A site that mixes oily and charged side chains poses a chemical problem: a binder must bury the first kind without depriving the second of water or a partner. The target here, an XRE family transcriptional regulator from Bacilli, presents such a mixture along a helical surface and an adjoining loop.

Target sequence: MYSKEYSHAAIIAQNIKKYLSENKMLQKELAERVGIAPSTMTDYLKLRSRPSHGVIQKMADVFGVAKSDIDTTYKIEETQSLETMIDSASLFEEVKIDEEDRVAIKDLIRVYFLNKHQ

Starting design, a 94-residue minibinder: SDDERATNQYLRYLARRMEGDLARLARVTGPDPESRRERYRLIRAVAVRGTIWEIVASFGVVEPEVRERFRRIVRQARRAFARARRIDEAADAS

Here is the predicted structure of the unmutated complex.
Amino acid sequence: MYSKEYSHAAIIAQNIKKYLSENKMLQKELAERVGIAPSTMTDYLKLRSRPSHGVIQKMADVFGVAKSDIDTTYKIEETQSLETMIDSASLFEEVKIDEEDRVAIKDLIRVYFLNKHQ
Amino acid sequence: SDDERATNQYLRYLARRMEGDLARLARVTGPDPESRRERYRLIRAVAVRGTIWEIVASFGVVEPEVRERFRRIVRQARRAFARARRIDEAADAS
């Protein structure tokens, strides 16, 4: 069973690790500042549970970033939706649509939908 | 509805561009590197527009005639892409 919850937790954990590195901060130190047990922080980083919105906000405050920088699923979910549509709409398996083409497709679809409601 | 008309107008536009590119692709038969690059360019253009067609169609009501035209284009494209590949393979073998 592949779960969006597991992928979502992995994205958050990856961003926490990124900001720990950038801030030269130990995970124990982050746990103390956020007000959670070190074992709870380990659970987040080992994907055993996902931090609540409140915990994410506190981490963002500690790192000096927005919570959307830690929980990037807003932007990833939108991009993944278009990427999924592109892959599902692929009619010719042997023809590779490269990254430049994918960007162009996304832009044209966005423009199409903007203009549809004139 | 205006929404359905706009959707099908755009789908017809995409189909016409794909048909034109496929007609051009059928005429590029040389074994030379320039012809090979042109076949590749045309194949990519058709594939990209076909992808856009399917995505746009998934959000609207597609007229039966418009969908049937697209089905014919897809079959034509598969044949044209296979033929283009055979030309390139023959050139590589010589």

All structures and effects described here come from computation, and none was measured experimentally. Each mutant is built on and compared with the template, the best design so far, and its mutations are dropped unless it becomes the new template. Mutated positions always belong to the binder.

## Mutant 1

What does Ala47Leu/Phe59Leu do to the starting design? Predicted affinity falls. In the template, these helix 2 residues meet different target patches: Ala47 touches Val95, and Phe59 touches Met85 and Phe113. The mutant has no reliable docked structure, so crowding by Leu47 cannot be distinguished from a poor fit of Leu59.

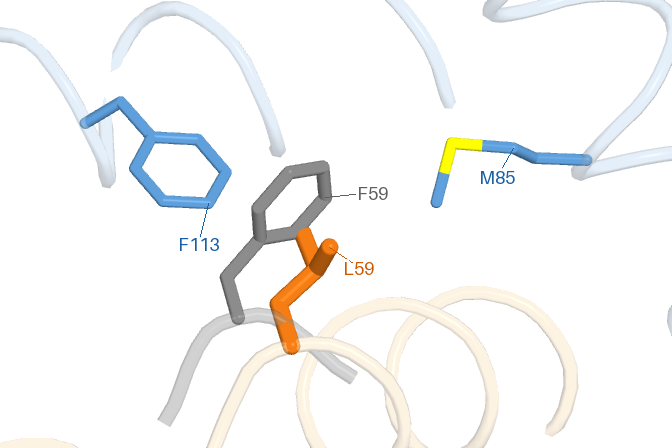
Phe59Leu beside target Met85 and Phe113, with the old side chain gray, the new one orange and target residues blue. Here and below, any dashes link polar atoms that lie close in one sampled model; the text goes by what most predictions agree on, which may be fewer bonds.

## Mutant 2

How does Tyr10Met/Thr51Asn compare? It underperforms in silico. Tyr10 in helix 1 originally lies against target Tyr112, and Thr51 in helix 2 against target Ile86 and Ile105. The new contacts are uncertain, but losing an aromatic ring or putting a polar amide among isoleucines could each be costly.

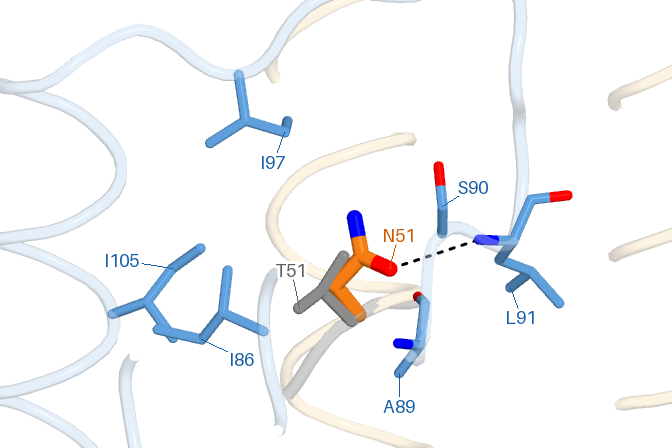
Thr51Asn with target Ile86, Leu91 and Ile105.

## Mutant 3

What follows from Ala47Gly/Ile52Gln? Predicted affinity drops sharply, and the binder's placement becomes doubtful. Ala47 had covered target Val95, while Ile52 met target Ile105 and Leu108. Glycine removes a methyl group and tends to loosen helices, and glutamine's long polar side chain may suit that oily patch poorly.

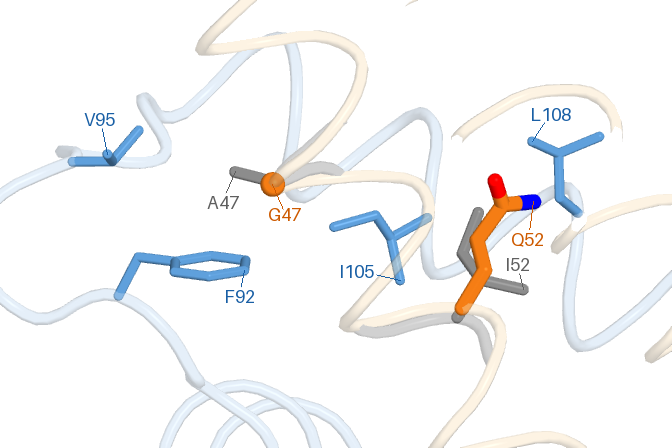
Ala47Gly/Ile52Gln laid onto the template pose, near target Val95, Ile105 and Leu108.

## Mutant 4

Where does Ile55Leu/Phe81Ala rank? It is far inferior by the score. The template sets Ile55 of helix 2 among target Met85, Ile86 and Ile109, and Phe81 of helix 3 against target Phe92 and Val95. No dependable pose emerges. Deleting the ring plausibly leaves a gap, although leucine's different branching could also matter.

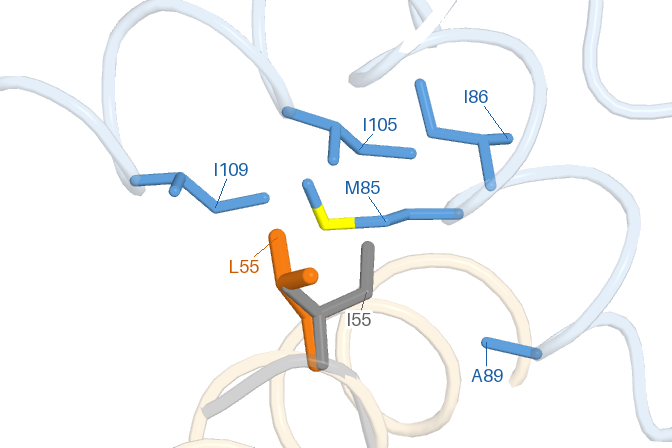
Ile55Leu superimposed on the template pose, among target Met85, Ile86 and Ile109.

## Mutant 5

What is the effect of Ile43Leu/Ala77Trp? Predicted affinity is much lower. Both original residues face the target's loop, with Ile43 of helix 2 on Val95 and Ala77 of helix 3 on Phe92. Tryptophan may be too large for a space that held a methyl group, but the docking is too uncertain to confirm a clash or clear Leu43.

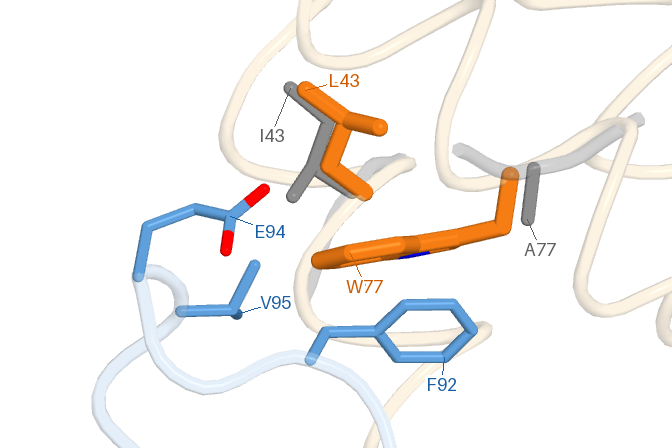
Ile43Leu/Ala77Trp overlaid on the template pose, near target Phe92 and Val95.

## Mutant 6

How does Val56Leu/Ala77Asp fare? It underperforms badly in silico and yields no trustworthy complex. Val56 in helix 2 had rested against target Tyr112, and Ala77 against target Phe92. A carboxylate beside a nonpolar ring is a likely liability, though the longer Leu56 may share responsibility.

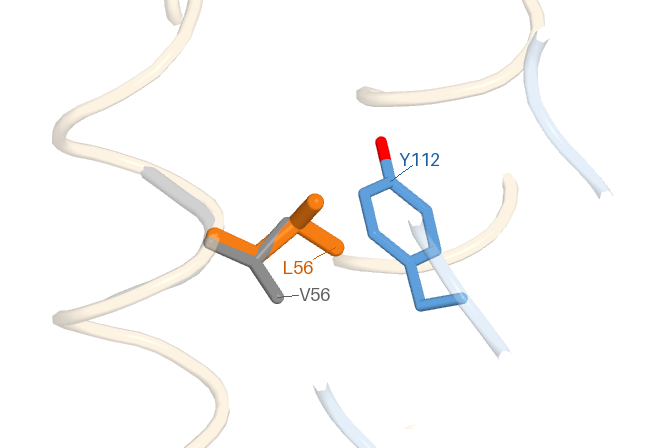
Val56Leu placed on the template pose beside target Tyr112.

## Mutant 7

What happens with Val56Thr/Phe59Ile? Predicted affinity is lower. Threonine keeps valine's shape but brings a hydroxyl to the position facing target Tyr112, while isoleucine replaces the ring that met target Met85 and Phe113. With the binding mode unresolved, neither change can be singled out.

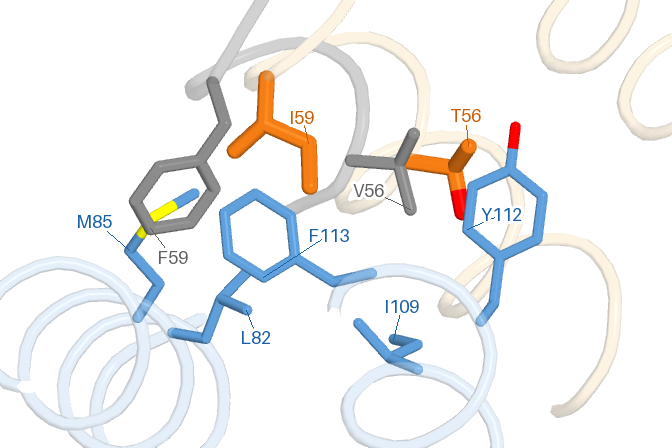
Val56Thr/Phe59Ile with target Met85, Tyr112 and Phe113.

## Mutant 8

And Val56Tyr/Phe59Ile? This mutant is inferior by the score, again without a credible pose. Tyrosine puts a large ring where valine met target Tyr112. Exchanging Thr56 for Tyr56 thus fails to rescue the pair, but whether the shared Ile59 or the loss of Val56 is responsible remains open.

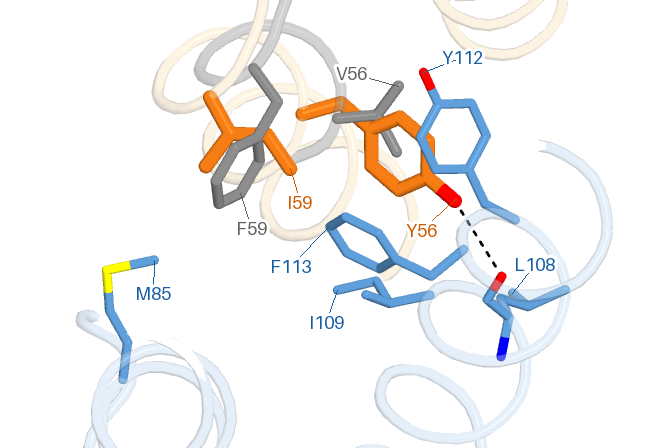
Val56Tyr/Phe59Ile near target Met85, Leu108, Tyr112 and Phe113.

## Mutant 9

How does the design respond to Gly50Leu/Arg85Tyr? Predicted affinity falls steeply. Gly50 in helix 2 only grazes target Leu91, and the binder's Arg85 in helix 3 forms a salt bridge with target Glu94. Tyrosine cannot supply that charge, and leucine may not fit where glycine sat, though no firm model shows either effect.

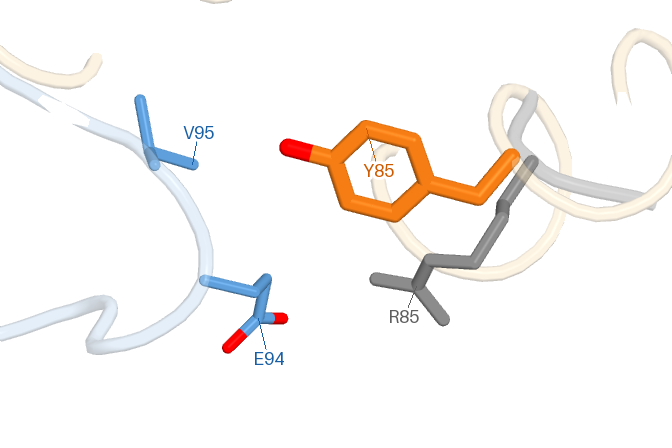
Arg85Tyr mapped onto the template pose, next to target Glu94 and Val95.

## Mutant 10

What comes of Val48Arg/Glu54Asn? The mutant is greatly inferior by the score, and its position on the target is unclear. In helix 2, Val48 had touched target Asp101 and Ile105, and Glu54 target Ala89 and Leu91. Arginine might pair with the aspartate but would bring charge against the isoleucine, while asparagine shortens the reach toward the loop.

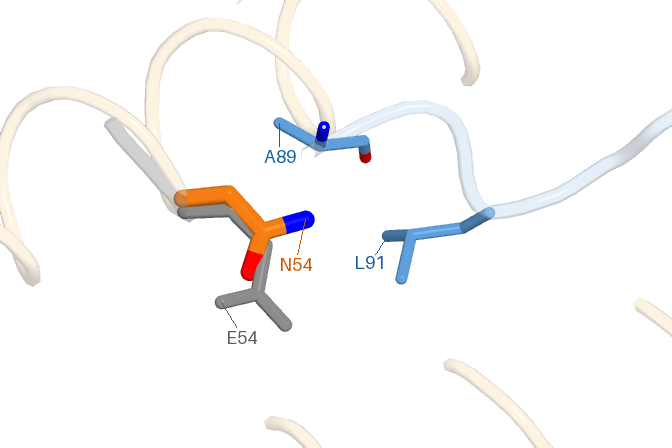
Glu54Asn laid onto the template pose, beside target Ala89 and Leu91.

## Mutant 11

How does Glu54Arg/Phe81Tyr perform? Predicted affinity is far lower. The first mutation reverses the charge beside target Ala89 and Leu91, and the second adds a hydroxyl to the ring covering target Phe92 and Val95. Either polar group might be hard to accommodate, but the new arrangement cannot be established.

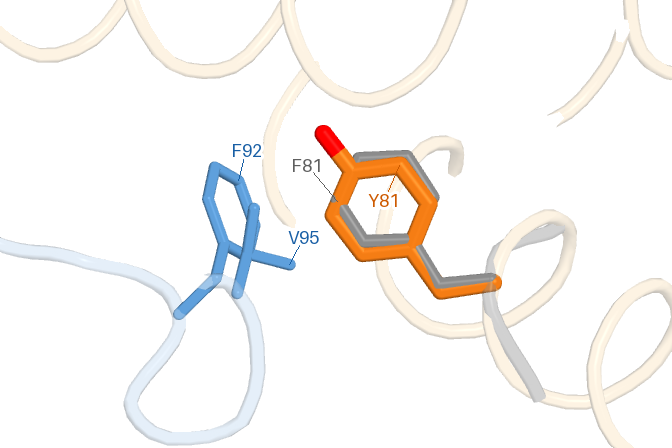
Phe81Tyr superimposed on the template pose, with target Phe92 and Val95.

## Mutant 12

What does Thr7Ile/Gly50Pro bring? It underperforms heavily in silico, with no convincing docking. Thr7 in helix 1 had hydrogen-bonded to target Tyr112, which isoleucine's side chain cannot do. Proline, lacking a backbone NH, may also distort helix 2 where it passes target Leu91.

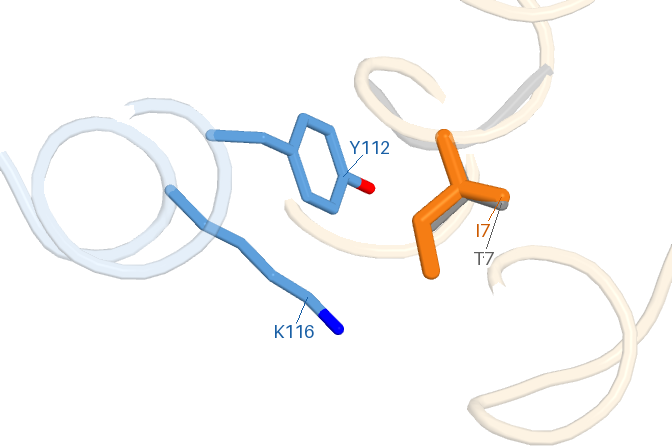
Thr7Ile overlaid on the template pose, near target Tyr112 and Lys116.

## Mutant 13

What is the result of Ile52Thr/Glu54Gln? Predicted affinity rises sharply, and this mutant becomes the template. Thr52 keeps target Leu108 but gives up Ile105, while Gln54 keeps target Leu91 but gives up Ala89. Elsewhere, Tyr10 gains a hydrogen bond to the backbone of target Leu108, Val48 reaches target Ala104, Phe59 reaches target Tyr112, and Thr51 leaves target Ile86.

The mutated residues lose partners, so their own contacts do not explain the gain. A smaller residue at 52 may let the binder settle differently, and a neutral amide may suit the loop better than a carboxylate. The two effects cannot be separated.

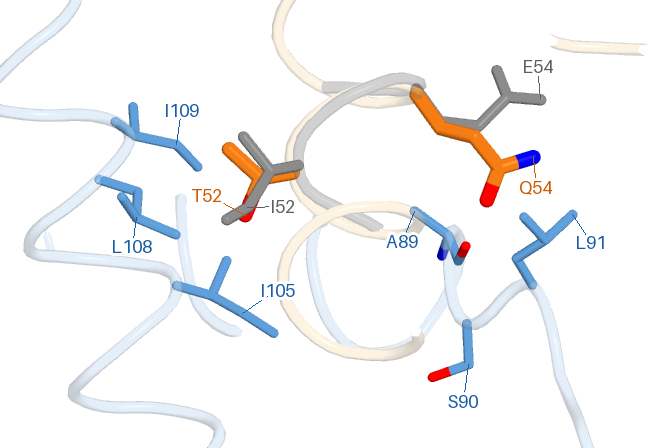
Ile52Thr/Glu54Gln with target Ala89, Leu91, Ile105 and Leu108.

## Mutant 14

What does Thr51Leu/Ser58Met do to this template? Predicted affinity is essentially unchanged, so the template stays. Thr51 touched target Ile105, and leucine adds target Ala89, Leu91, Phe92 and Ile97. Met58 in helix 2, like the serine, only brushes target Met85. Phe59 picks up target Leu82 and Val74 target Glu93, while Ala77 loses target Phe92. Wider contact evidently need not improve the prediction.

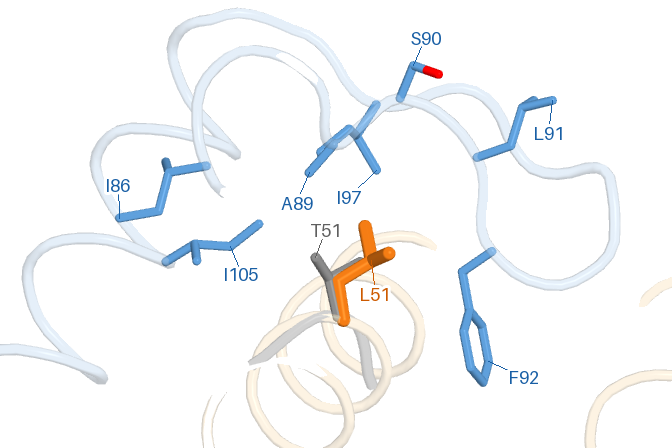
Thr51Leu among target Ala89, Leu91, Phe92, Ile97 and Ile105.

## Mutant 15

Where does Asp3Tyr/Ile55Met stand? It is far inferior by the score. Asp3 in helix 1 lay against target Lys116, and Ile55 among target Met85, Ile86, Ala89 and Ile109. No reliable pose is found. Tyrosine removes a negative charge near the lysine, and flexible methionine may fill the hydrophobic patch less snugly than isoleucine.

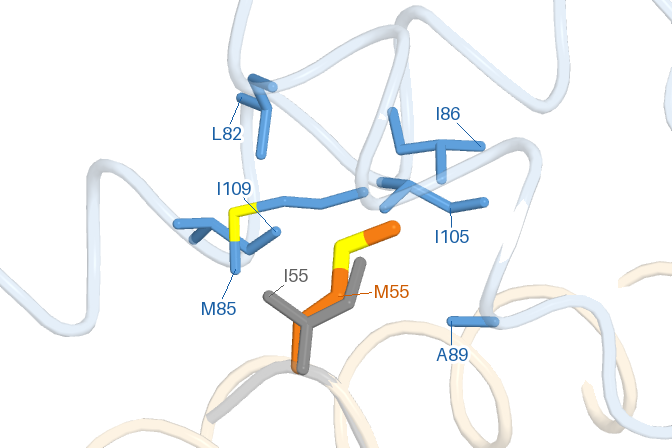
Ile55Met placed on the template pose, among target Met85, Ile86, Ala89 and Ile109.

## Mutant 16

How does Ala15Thr/Phe59Val turn out? It outperforms the template in silico and replaces it. Position 15 in helix 1 has no consistent target contact before or after. Val59 retains target Met85 but lacks the ring's contacts with target Tyr112 and Phe113, and Gln54 now meets target Phe92. The ring is therefore dispensable in this setting. The contacts leave the gain largely unexplained, and an indirect effect of Thr15 is possible.

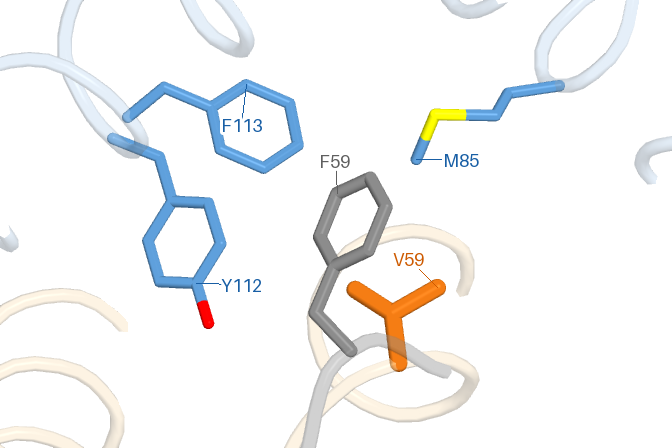
Phe59Val near target Met85, Tyr112 and Phe113.

## Mutant 17

What changes with Thr52Ala/Gln54Arg? Predicted affinity falls, and the template is kept. Ala52 still touches target Leu108. Arg54 stays against target Phe92 and gains a salt bridge to target Glu93, but lacks Gln54's hydrogen bond to the backbone of target Ser90. Thr51 also loses its hydrogen bond to the backbone of target Phe92, and Val59 leaves target Met85. The new ion pair apparently does not offset these losses, which either mutation could have caused.

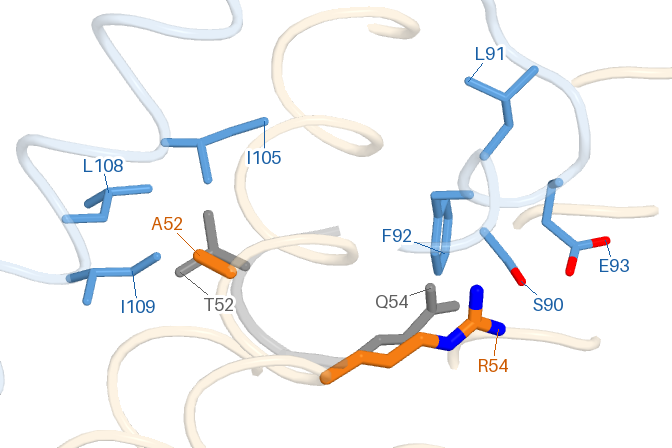
Thr52Ala/Gln54Arg with target Ser90, Phe92, Glu93 and Leu108.

## What the target asks of a binder

The best design is mutant 16, carrying Ala15Thr/Ile52Thr/Glu54Gln/Phe59Val. Its predicted affinity is much higher than the starting design's, and its interface is modelled with confidence.

Final sequence: SDDERATNQYLRYLTRRMEGDLARLARVTGPDPESRRERYRLIRAVAVRGTTWQIVASVGVVEPEVRERFRRIVRQARRAFARARRIDEAADAS

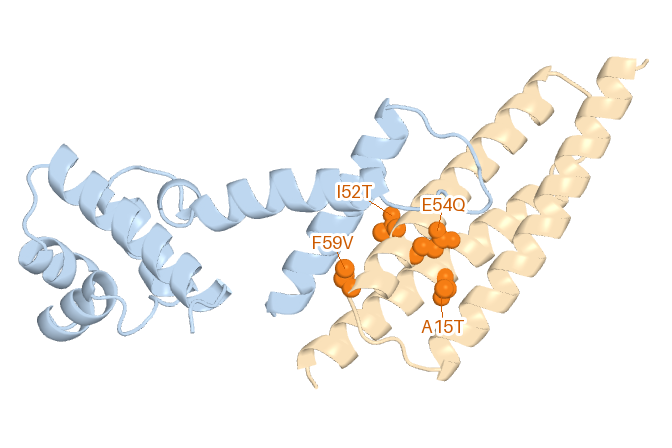
The final complex, with the target pale blue, the binder pale orange and side chains that differ from the start as orange spheres.

The predictions favor a binder whose helix 2 presents compact side chains to the target's helices: Val48 at Ala104 and Ile105, Thr52 at Leu108, Ile55 among Met85, Ile86 and Ile109, Val56 at Tyr112, and Val59 at Met85. The target's loop residues Phe92 and Val95 sit against a nonpolar surface that includes binder Ile43, Ala47, Phe70, Val74, Ala77 and Phe81.

The favored polar groups have specific partners. Binder Thr51, Gln54 and Tyr10 hydrogen-bond to the target backbone at Phe92, Ser90 and Leu108, respectively, and binder Thr7 bonds to target Tyr112. Binder Arg44 pairs with target Asp98 and Asp101, and Arg78 with target Glu93.

The predictions argue against bulk or charge at binder position 77, arginine at 48 or 54, leucine or proline at 50, and replacing Ile55, Val56 or Phe81, although each warning rests on paired mutations. Overall, they favor close-fitting side chains and backbone hydrogen bonds over simply adding contacts.